Side-chain swaps in an antibody against FtsZ

The target is cell division protein FtsZ, possibly just one domain of it.

Target sequence: MIAHYGTTPIIRQCIEPGMMALHEGRTYRVSAVIHERKWVYLHTDAEIIRVNDRVIDVLLDGTGQPIQH

Starting antibody Fv, with heavy (HC) and light (LC) chains each numbered sequentially: VH: QVQLLESGGKLVKPGGSLRLSCAASGFTNVMSYDIWIRQAPGKGLEWISYINRSGSSTIYADSLMGRFTISRDNAKNSLYLQMNSLRTEDTAVYYCARATNYSDTIKGYVIGTDHWGQGTLVTVSS VL: DIVMTQSPLSLPVTPGEPASISCRSSQSLLNNDGDDYLEWYLQKPGQSPQLLIYLASYRASGVPDRFSGSGSGTDFTLKISRVEAEDAGVYYCMQTDDTPYTFGGGTKVEIK

Co-folded model of the target and the binder:
Amino acid sequence: MIAHYGTTPIIRQCIEPGMMALHEGRTYRVSAVIHERKWVYLHTDAEIIRVNDRVIDVLLDGTGQPIQH
Amino acid sequence: QVQLLESGGKLVKPGGSLRLSCAASGFTNVMSYDIWIRQAPGKGLEWISYINRSGSSTIYADSLMGRFTISRDNAKNSLYLQMNSLRTEDTAVYYCARATNYSDTIKGYVIGTDHWGQGTLVTVSS
Amino acid sequence: DIVMTQSPLSLPVTPGEPASISCRSSQSLLNNDGDDYLEWYLQKPGQSPQLLIYLASYRASGVPDRFSGSGSGTDFTLKISRVEAEDAGVYYCMQTDDTPYTFGGGTKVEIK
Repeated sequence: MIAHYGTTPIIRQCIEPGMMALHEGRTYRVSAVIHERKWVYLHTDAEIIRVNDRVIDVLLDGTGQPIQH
Repeated sequence: QVQLLESGGKLVKPGGSLRLSCAASGFTNVMSYDIWIRQAPGKGLEWISYINRSGSSTIYADSLMGRFTISRDNAKNSLYLQMNSLRTEDTAVYYCARATNYSDTIKGYVIGTDHWGQGTLVTVSS
Repeated sequence: DIVMTQSPLSLPVTPGEPASISCRSSQSLLNNDGDDYLEWYLQKPGQSPQLLIYLASYRASGVPDRFSGSGSGTDFTLKISRVEAEDAGVYYCMQTDDTPYTFGGGTKVEIK
């Protein structure tokens, strides 16, 4: 379980491996990010998530920056 | 203060190769991504490629995918465009640009391509 | 690919008068979150482009109030309420919703 200090929306072009994405109420550790046309495929520790949302919520660390492990 | 500066543009023959560099300075630790854009003489702007902050994800314009490669070296705060098999229609000013997230009380993180280099001219001619 | 069509191609303007530039996309740029991934840029003579508007309607930092963006979906407008001499240049719209990212053909604003 990763402690976090809230979430922030970030534009899909800025999602990075190591971030913790919040998607449909669940938290996923992003391992890779693949862009294909308008879609973003988030490879995670559980499954591959396909999104076309402009922004994706990510978990924050104690300095107010996206968690990135 | 905040600056992007391209270099490496020169005259090359068709079929040649050239590597462009883009040096970044003055940027703080913010979320961002980078793109290369070109502009042929007297023409409009054309997007070429995208790279994320870590360098782990790249996208290319379809017509250029096989000949150009974007990369970065974050230890040197530098972005690169390797251009191979150059053709006369690749003659253009090449810009690097950065879209940075910054606080916006309306949208939280907000991005547009808000920083551009001055451009470097590549001429491909016999 | 999303085709971005700008009009007019050329726009002569007397200083102090308003200007309006149209941009139309071949596909909707409106996402489920209610925002359009549409940007406006100005390229002054001899300079690199500079960002004016992002998300169709938000002014970038340092951009004067006389610039405003509007529209949604496929039809977008950039307005300059009172054109100044330094506003001369070529204006481009750009979409970043779908790859390849694409620019409009440009609108040259000339001071007469």

Every structure and binding outcome here is a computed prediction, with no affinity experiment behind it.

1. Q: Suppose HC S32N were present in the starting design, our first reference. Would the antibody be predicted to bind the target more poorly?

A: Yes, more poorly. In CDR-H1, HC S32 only grazes target C14, and asparagine does the same. The contacts do not explain the loss, and the reference stays.

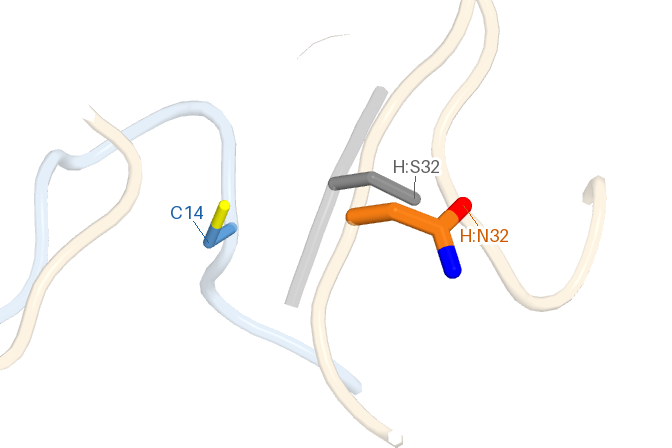
HC S32N beside target C14, with the old side chain gray, the new one orange and target residues blue, as in all the close-ups. Only one of the repeated predictions is pictured each time, with dashes for its possible hydrogen bonds; a bond that most other predictions lack is treated as absent in the text.

2. Q: What does HC I59P/LC D35I do to the predicted interaction with the target?

A: It loosens it greatly, and the pair is dropped. HC I59 in CDR-H2 lay against target H35, while LC D35 in CDR-L1 skimmed target R54. The variant cannot be placed reliably on the target. Proline may distort the backbone, or isoleucine may remove a useful charge near the arginine.

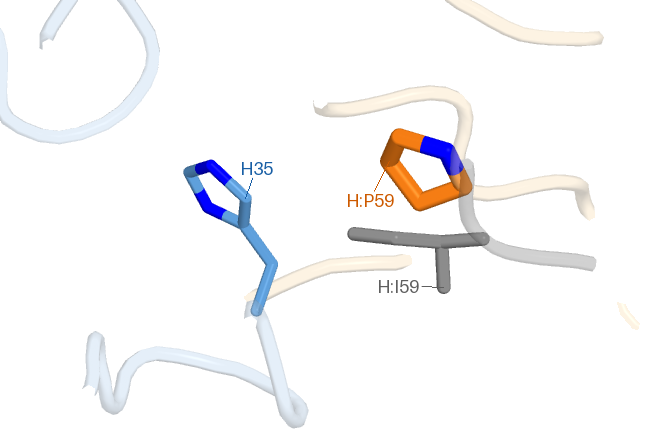
HC I59P with target H35.

3. Q: Compare the HC G112P variant with the reference: which is predicted to bind more tightly?

A: The variant, which becomes the reference. Neither residue at this CDR-H3 position keeps a lasting contact with the target, so the benefit looks indirect. Replacing flexible glycine with proline may hold the loop in a suitable shape.

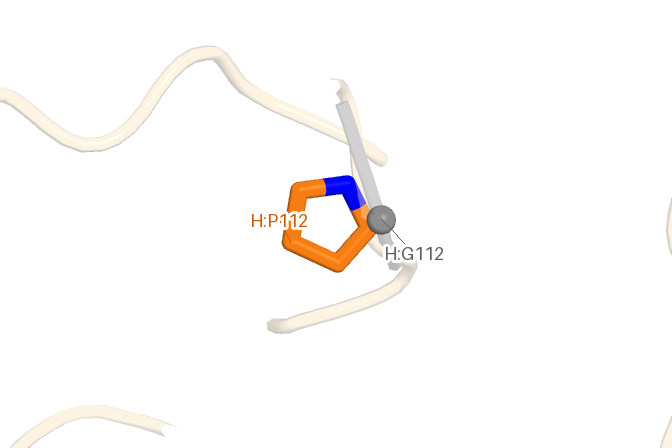
HC G112P, with no target residue near enough to draw.

4. Q: Suppose HC V30K/Y109T/D114I and LC N31D were present together. Would predicted binding suffer?

A: No, it improves, and all four swaps are carried forward. In CDR-H3, HC Y109 rested on target P9, I10 and V55, whereas threonine hydrogen-bonds to target R54. LC position 31 leaves R54 for glancing contact with target K38 and N52, and LC D35 gains a salt bridge to R54. HC position 30 loses a faint touch on target Q65, and HC position 114 has no stable contact either way. Better polar pairing around R54 may help, but no single swap can be credited.

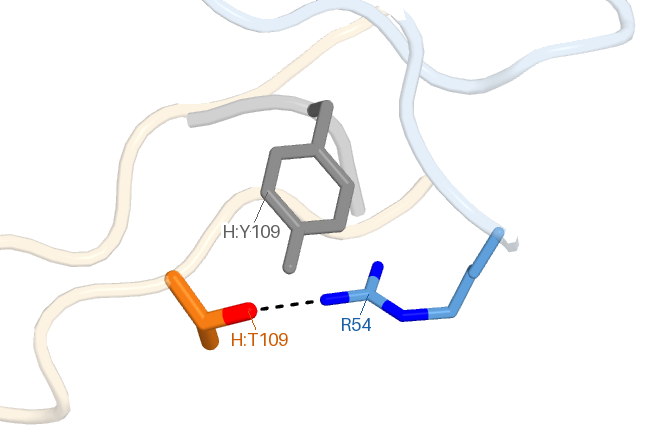
HC Y109T with target R54, the old binder overlaid on the new pose.

5. Q: Say what HC Y33S does to the modelled interaction.

A: It loosens it severely, so the tyrosine stays. Its ring, in CDR-H1, lay against Q13 and C14 on a short target helix. With serine, no dependable binding pose emerges. A small hydroxyl side chain probably cannot replace the broad surface that the ring offers this helix.

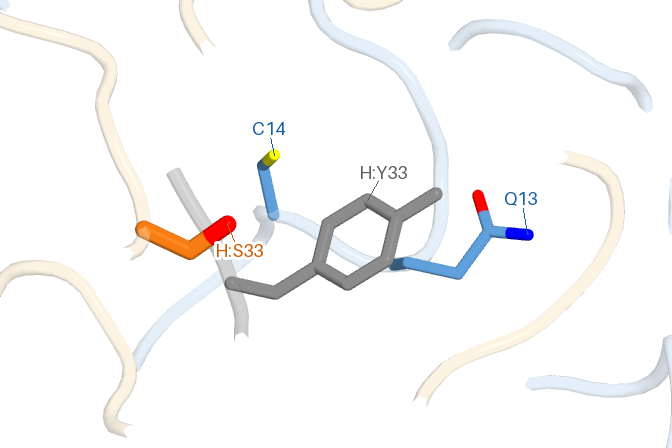
HC Y33S with target Q13 and C14.

6. Q: Which is expected to bind more tightly, the HC Y33R/LC Y101K variant or the reference?

A: The reference, by a wide margin. HC Y33 covered target Q13 and C14, and LC Y101 in CDR-L3 hydrogen-bonded to Q13. The variant's placement is too uncertain to assign contacts. Flexible, positive side chains seem poor substitutes for rings around this glutamine, though their separate effects are unknown.

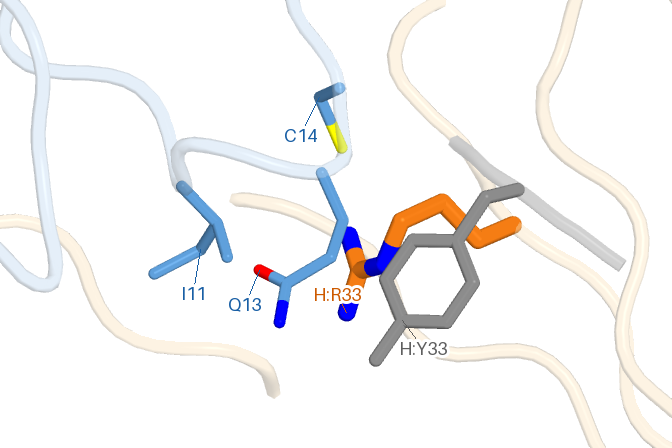
HC Y33R with target I11, Q13 and C14.

7. Q: Suppose HC N101Y/LC T99S were present. Would this be a poorer binder in the model?

A: No, a better one, and it becomes the reference. HC N101 in CDR-H3 contacted target I10 and I11 and hydrogen-bonded to the I11 backbone; tyrosine keeps only the packing against I11. LC S99 in CDR-L3 retains threonine's hydrogen bonds to target R37 and adds one between the backbones. Elsewhere, HC S103 bonds to the target P9 backbone and LC D1 forms a salt bridge with R37, while HC T109 loses its bond to target R54. A ring suits nonpolar I11, but the gain may come from either swap or the wider rearrangement.

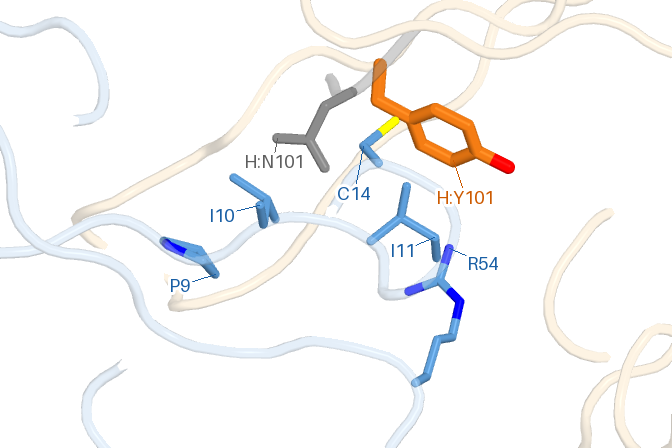
HC N101Y with target P9, I10, I11, C14 and R54.

8. Q: How does HC S32N/Y33K/T109V with LC L55R affect the predicted interaction?

A: It loosens it drastically, leaving no trustworthy pose, and the swaps are discarded. HC Y33 and LC L55 had rested against target Q13 and R54, respectively; HC S32 and HC T109 made only marginal contacts. Losing the HC Y33 ring is a likely cause, given step 5. An arginine beside target R54 could add repulsion, and HC S32N was already unfavorable alone.

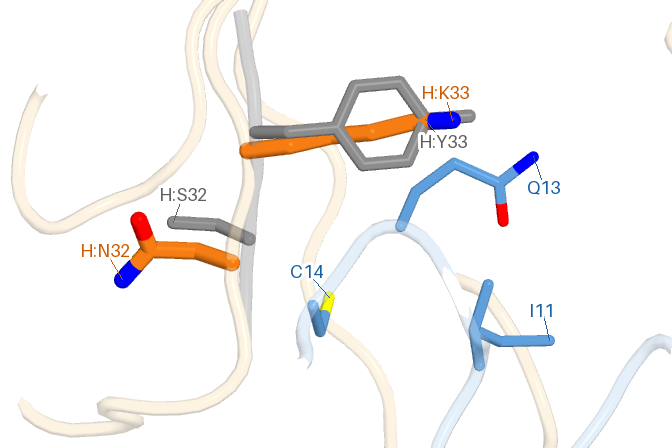
HC Y33K/S32N with target I11, Q13 and C14.

9. Q: Compare the variant carrying HC M31V/T109Y/V110L and LC S99G with the reference: which is predicted to hold the target more tightly?

A: Neither; they look equivalent, and the reference stays. The pose shifts, and HC Y109 reaches target T8, I10 and P66 while pairing its backbone with target P9 and I11. HC V31 keeps methionine's contacts and adds target C14. However, HC L110 retains only target I11 and V55, losing valine's hold on P9, I10 and the R54 side of the site. LC G99 gives up the hydrogen bonds to target R37. Gains and losses appear to cancel.

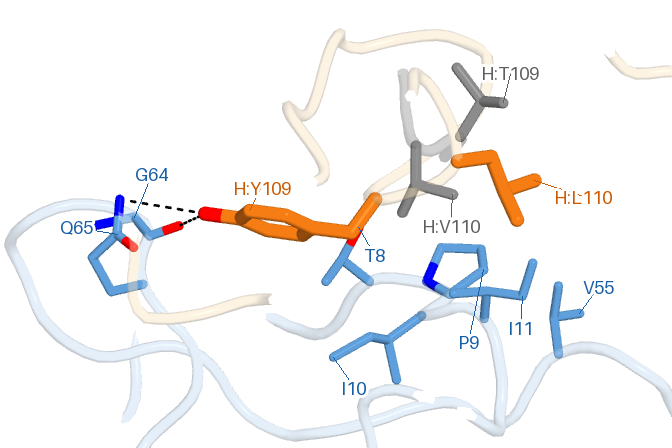
HC T109Y/V110L with target T8, P9, I10, I11, V55, G64 and Q65, the old binder overlaid on the new pose.

10. Q: Suppose HC Y50V were present. Would predicted binding be poorer?

A: Yes, so tyrosine is retained. In CDR-H2, HC Y50 lies against target Q13 and H35, hydrogen-bonding to the Q13 backbone and to H35. Valine makes no lasting contact, presumably because it is short and lacks a hydroxyl. New contacts elsewhere, with target I11, I15 and P17, do not compensate.

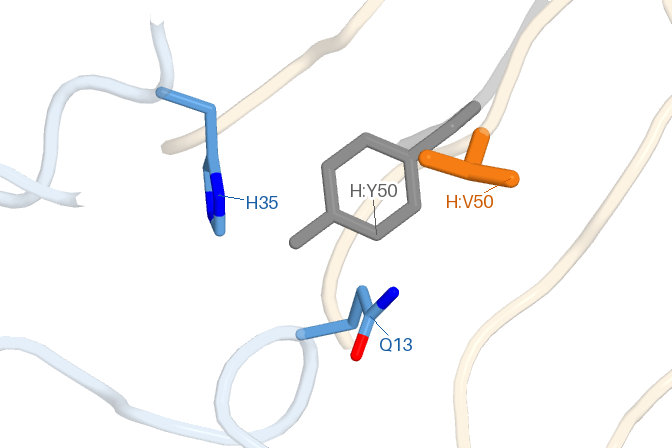
HC Y50V with target Q13 and H35.

11. Q: Say what HC Y50T/S57P with LC D97S/Y101R does to the computed interaction.

A: It loosens it sharply, and none is kept. HC T50 loses target Q13 and H35, and HC P57 loses serine's hydrogen bond to the target V33 backbone. LC S97 lacks aspartate's salt bridge to target K38 and its backbone bond to target R12. LC R101 merely brushes Q13, to which tyrosine hydrogen-bonded. The damage probably accumulates across these polar contacts.

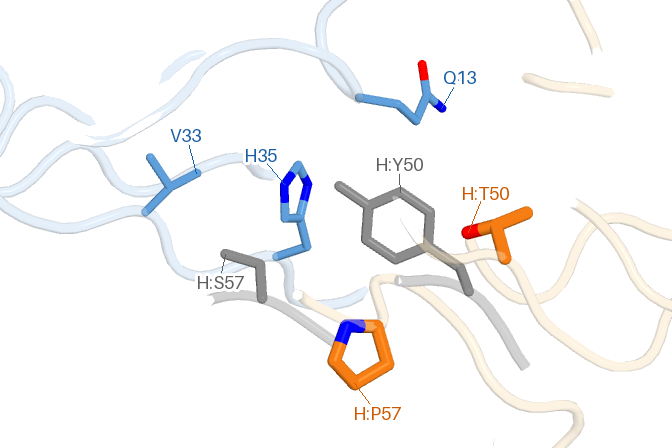
HC Y50T/S57P with target Q13, V33 and H35.

12. Q: Between the LC S99R/P100Y variant and the reference, which is the tighter predicted binder?

A: The reference, by far. Both new CDR-L3 side chains lean on target R37, which the proline scarcely reached, but serine's hydrogen bonds to R37 disappear. Those bonds also vanished in step 9 without a net loss, so more may be involved. Arginine could be repelled by target R37 and K38, or removing proline could reshape the loop.

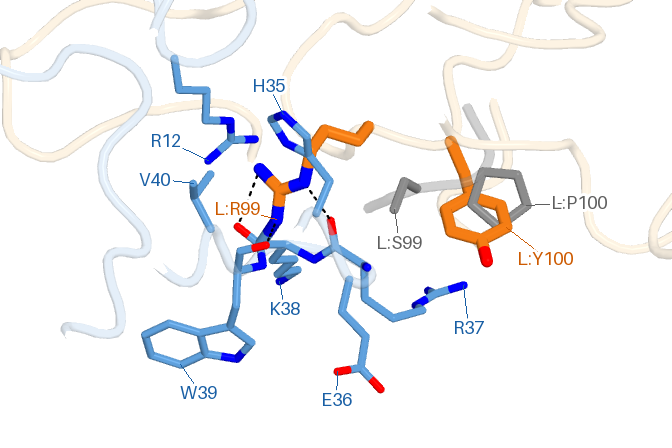
LC S99R/P100Y with target R12 and the stretch from H35 to V40.

13. Q: Suppose HC T105S were present. Would the modelled binding weaken?

A: No, it is about as good as before, and the reference stands. HC T105 in CDR-H3 sits against target T8 and P9, which serine touches only lightly. The threonine methyl group apparently contributes little here.

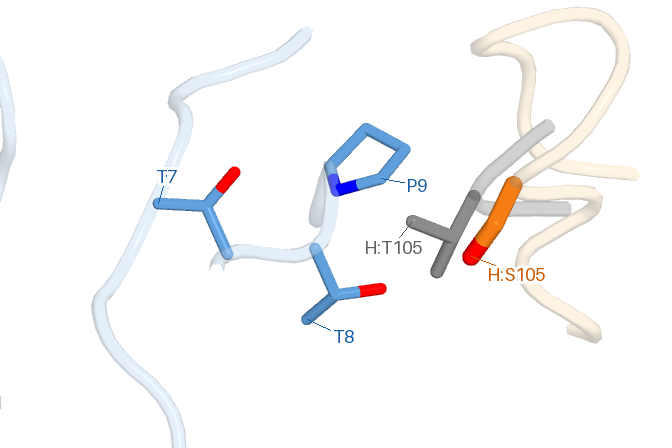
HC T105S with target T7, T8 and P9.

14. Q: What does HC R53K/LC L55E do to the predicted interaction?

A: Nothing notable; it holds, and the pair is not adopted. HC position 53 bonds to target E16 through its backbone, which lysine does equally well. LC E55 in CDR-L2 keeps leucine's contact with target R54 and adds a salt bridge. Meanwhile, HC V110 and LC D33 lose hydrogen bonds to R54, which may offset the new charge pair.

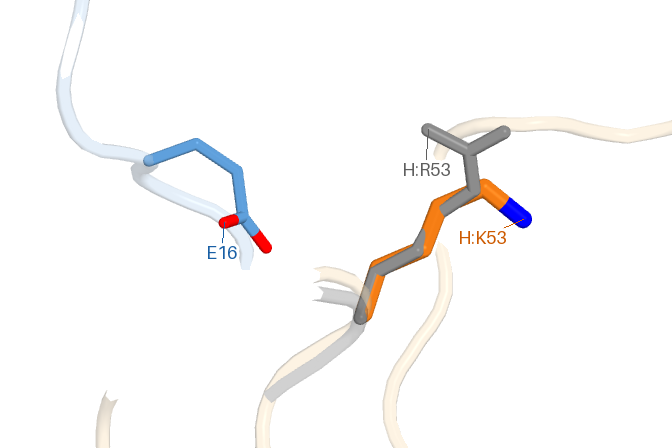
HC R53K with target E16.

15. Q: Compare LC S99N with the reference: which is expected to bind more tightly?

A: Neither stands out, so serine stays. Asparagine preserves the hydrogen bonds to target R37 and adds some packing, while LC D33 and LC D97 lose bonds to target R54 and R12, respectively. The bonds to R37 all involve backbone atoms, which may explain why another small polar residue serves.

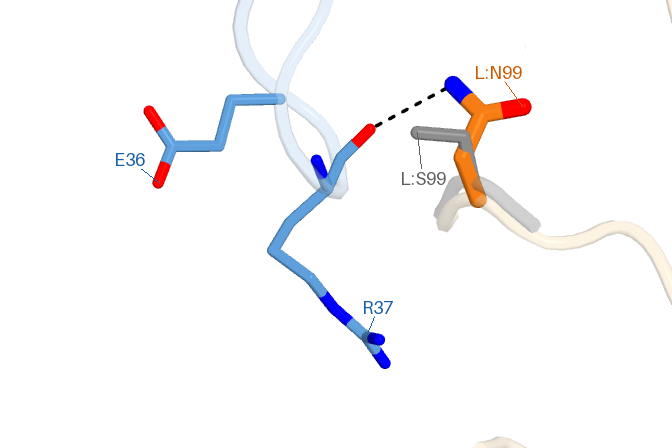
LC S99N with target E36 and R37.

16. Q: Suppose HC M31W/I59S/Y101G and LC D31G were present. Would the antibody be a poorer predicted binder?

A: Yes, much poorer, and the set is rejected. HC W31 keeps target P66 but trades I10 for M19, Q65 and Q68. HC S59 no longer reaches target H35, and LC G31 loses target N52. HC G101 exchanges ring packing on target I11 for a backbone hydrogen bond. Trimming these side chains probably costs more than tryptophan supplies, though no swap is isolated.

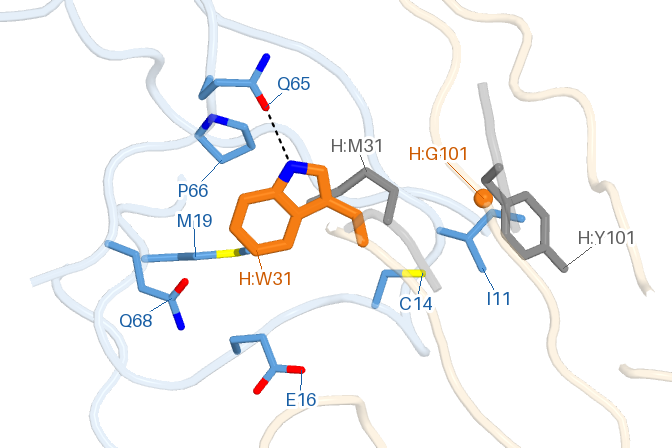
HC M31W/Y101G with target I11, C14, E16, M19, Q65, P66 and Q68.

17. Q: Say what HC Y50H/LC D31L does to the modelled interaction.

A: It loosens it, and the reference is kept. HC H50 still lies against target Q13 but loses tyrosine's hydrogen bonds and its contact with target H35. LC L31 only skims target N52, where aspartate sat closely. Together with step 10, this suggests that HC position 50 needs tyrosine's reach and hydroxyl, although the leucine may share the blame.

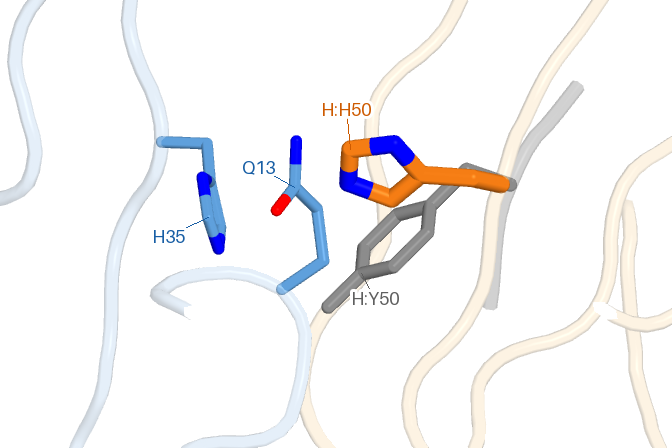
HC Y50H with target Q13 and H35.

The best design overall comes from step 7 and carries HC V30K/N101Y/Y109T/G112P/D114I and LC N31D/T99S. Its interface is modelled with confidence, and it is predicted to bind far better than the start.

Final sequence: VH: QVQLLESGGKLVKPGGSLRLSCAASGFTNKMSYDIWIRQAPGKGLEWISYINRSGSSTIYADSLMGRFTISRDNAKNSLYLQMNSLRTEDTAVYYCARATYYSDTIKGTVIPTIHWGQGTLVTVSS VL: DIVMTQSPLSLPVTPGEPASISCRSSQSLLDNDGDDYLEWYLQKPGQSPQLLIYLASYRASGVPDRFSGSGSGTDFTLKISRVEAEDAGVYYCMQTDDSPYTFGGGTKVEIK

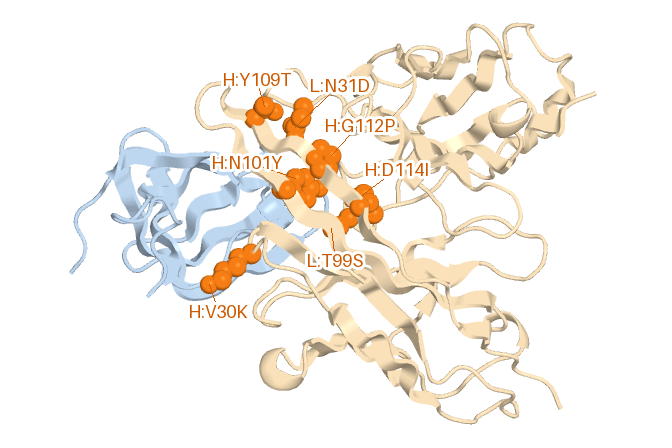
The whole final complex, with the target pale blue, the binder pale orange and side chains that differ from the start as orange spheres.

The predictions favor tyrosines around target Q13 and H35. Single swaps support HC Y33 for ring packing and HC Y50 for packing plus hydrogen bonding. LC Y101 and HC I59 complete this patch, though they were changed only in combinations. Nearby, polar HC N52 and HC S54 hydrogen-bond to target E16.

Along the target strand from T8 to I11, the favored design offers nonpolar surface from HC Y101 and HC V110, with HC P112 perhaps steadying the loop. Against positive target R37 and K38, it presents acidic LC D1 and LC D97 and a small polar residue at LC position 99, where serine and asparagine look equivalent. Target R54 is held by packing and backbone hydrogen bonds, and adding a salt bridge from LC position 55 brought no net gain.

The predictions argue against replacing HC Y33 or HC Y50, or putting asparagine at HC position 32. With less certainty, since the swaps came in groups, they also disfavor prolines in CDR-H2, trimming several contacting side chains at once, and new positive charges facing target Q13, R37 or R54.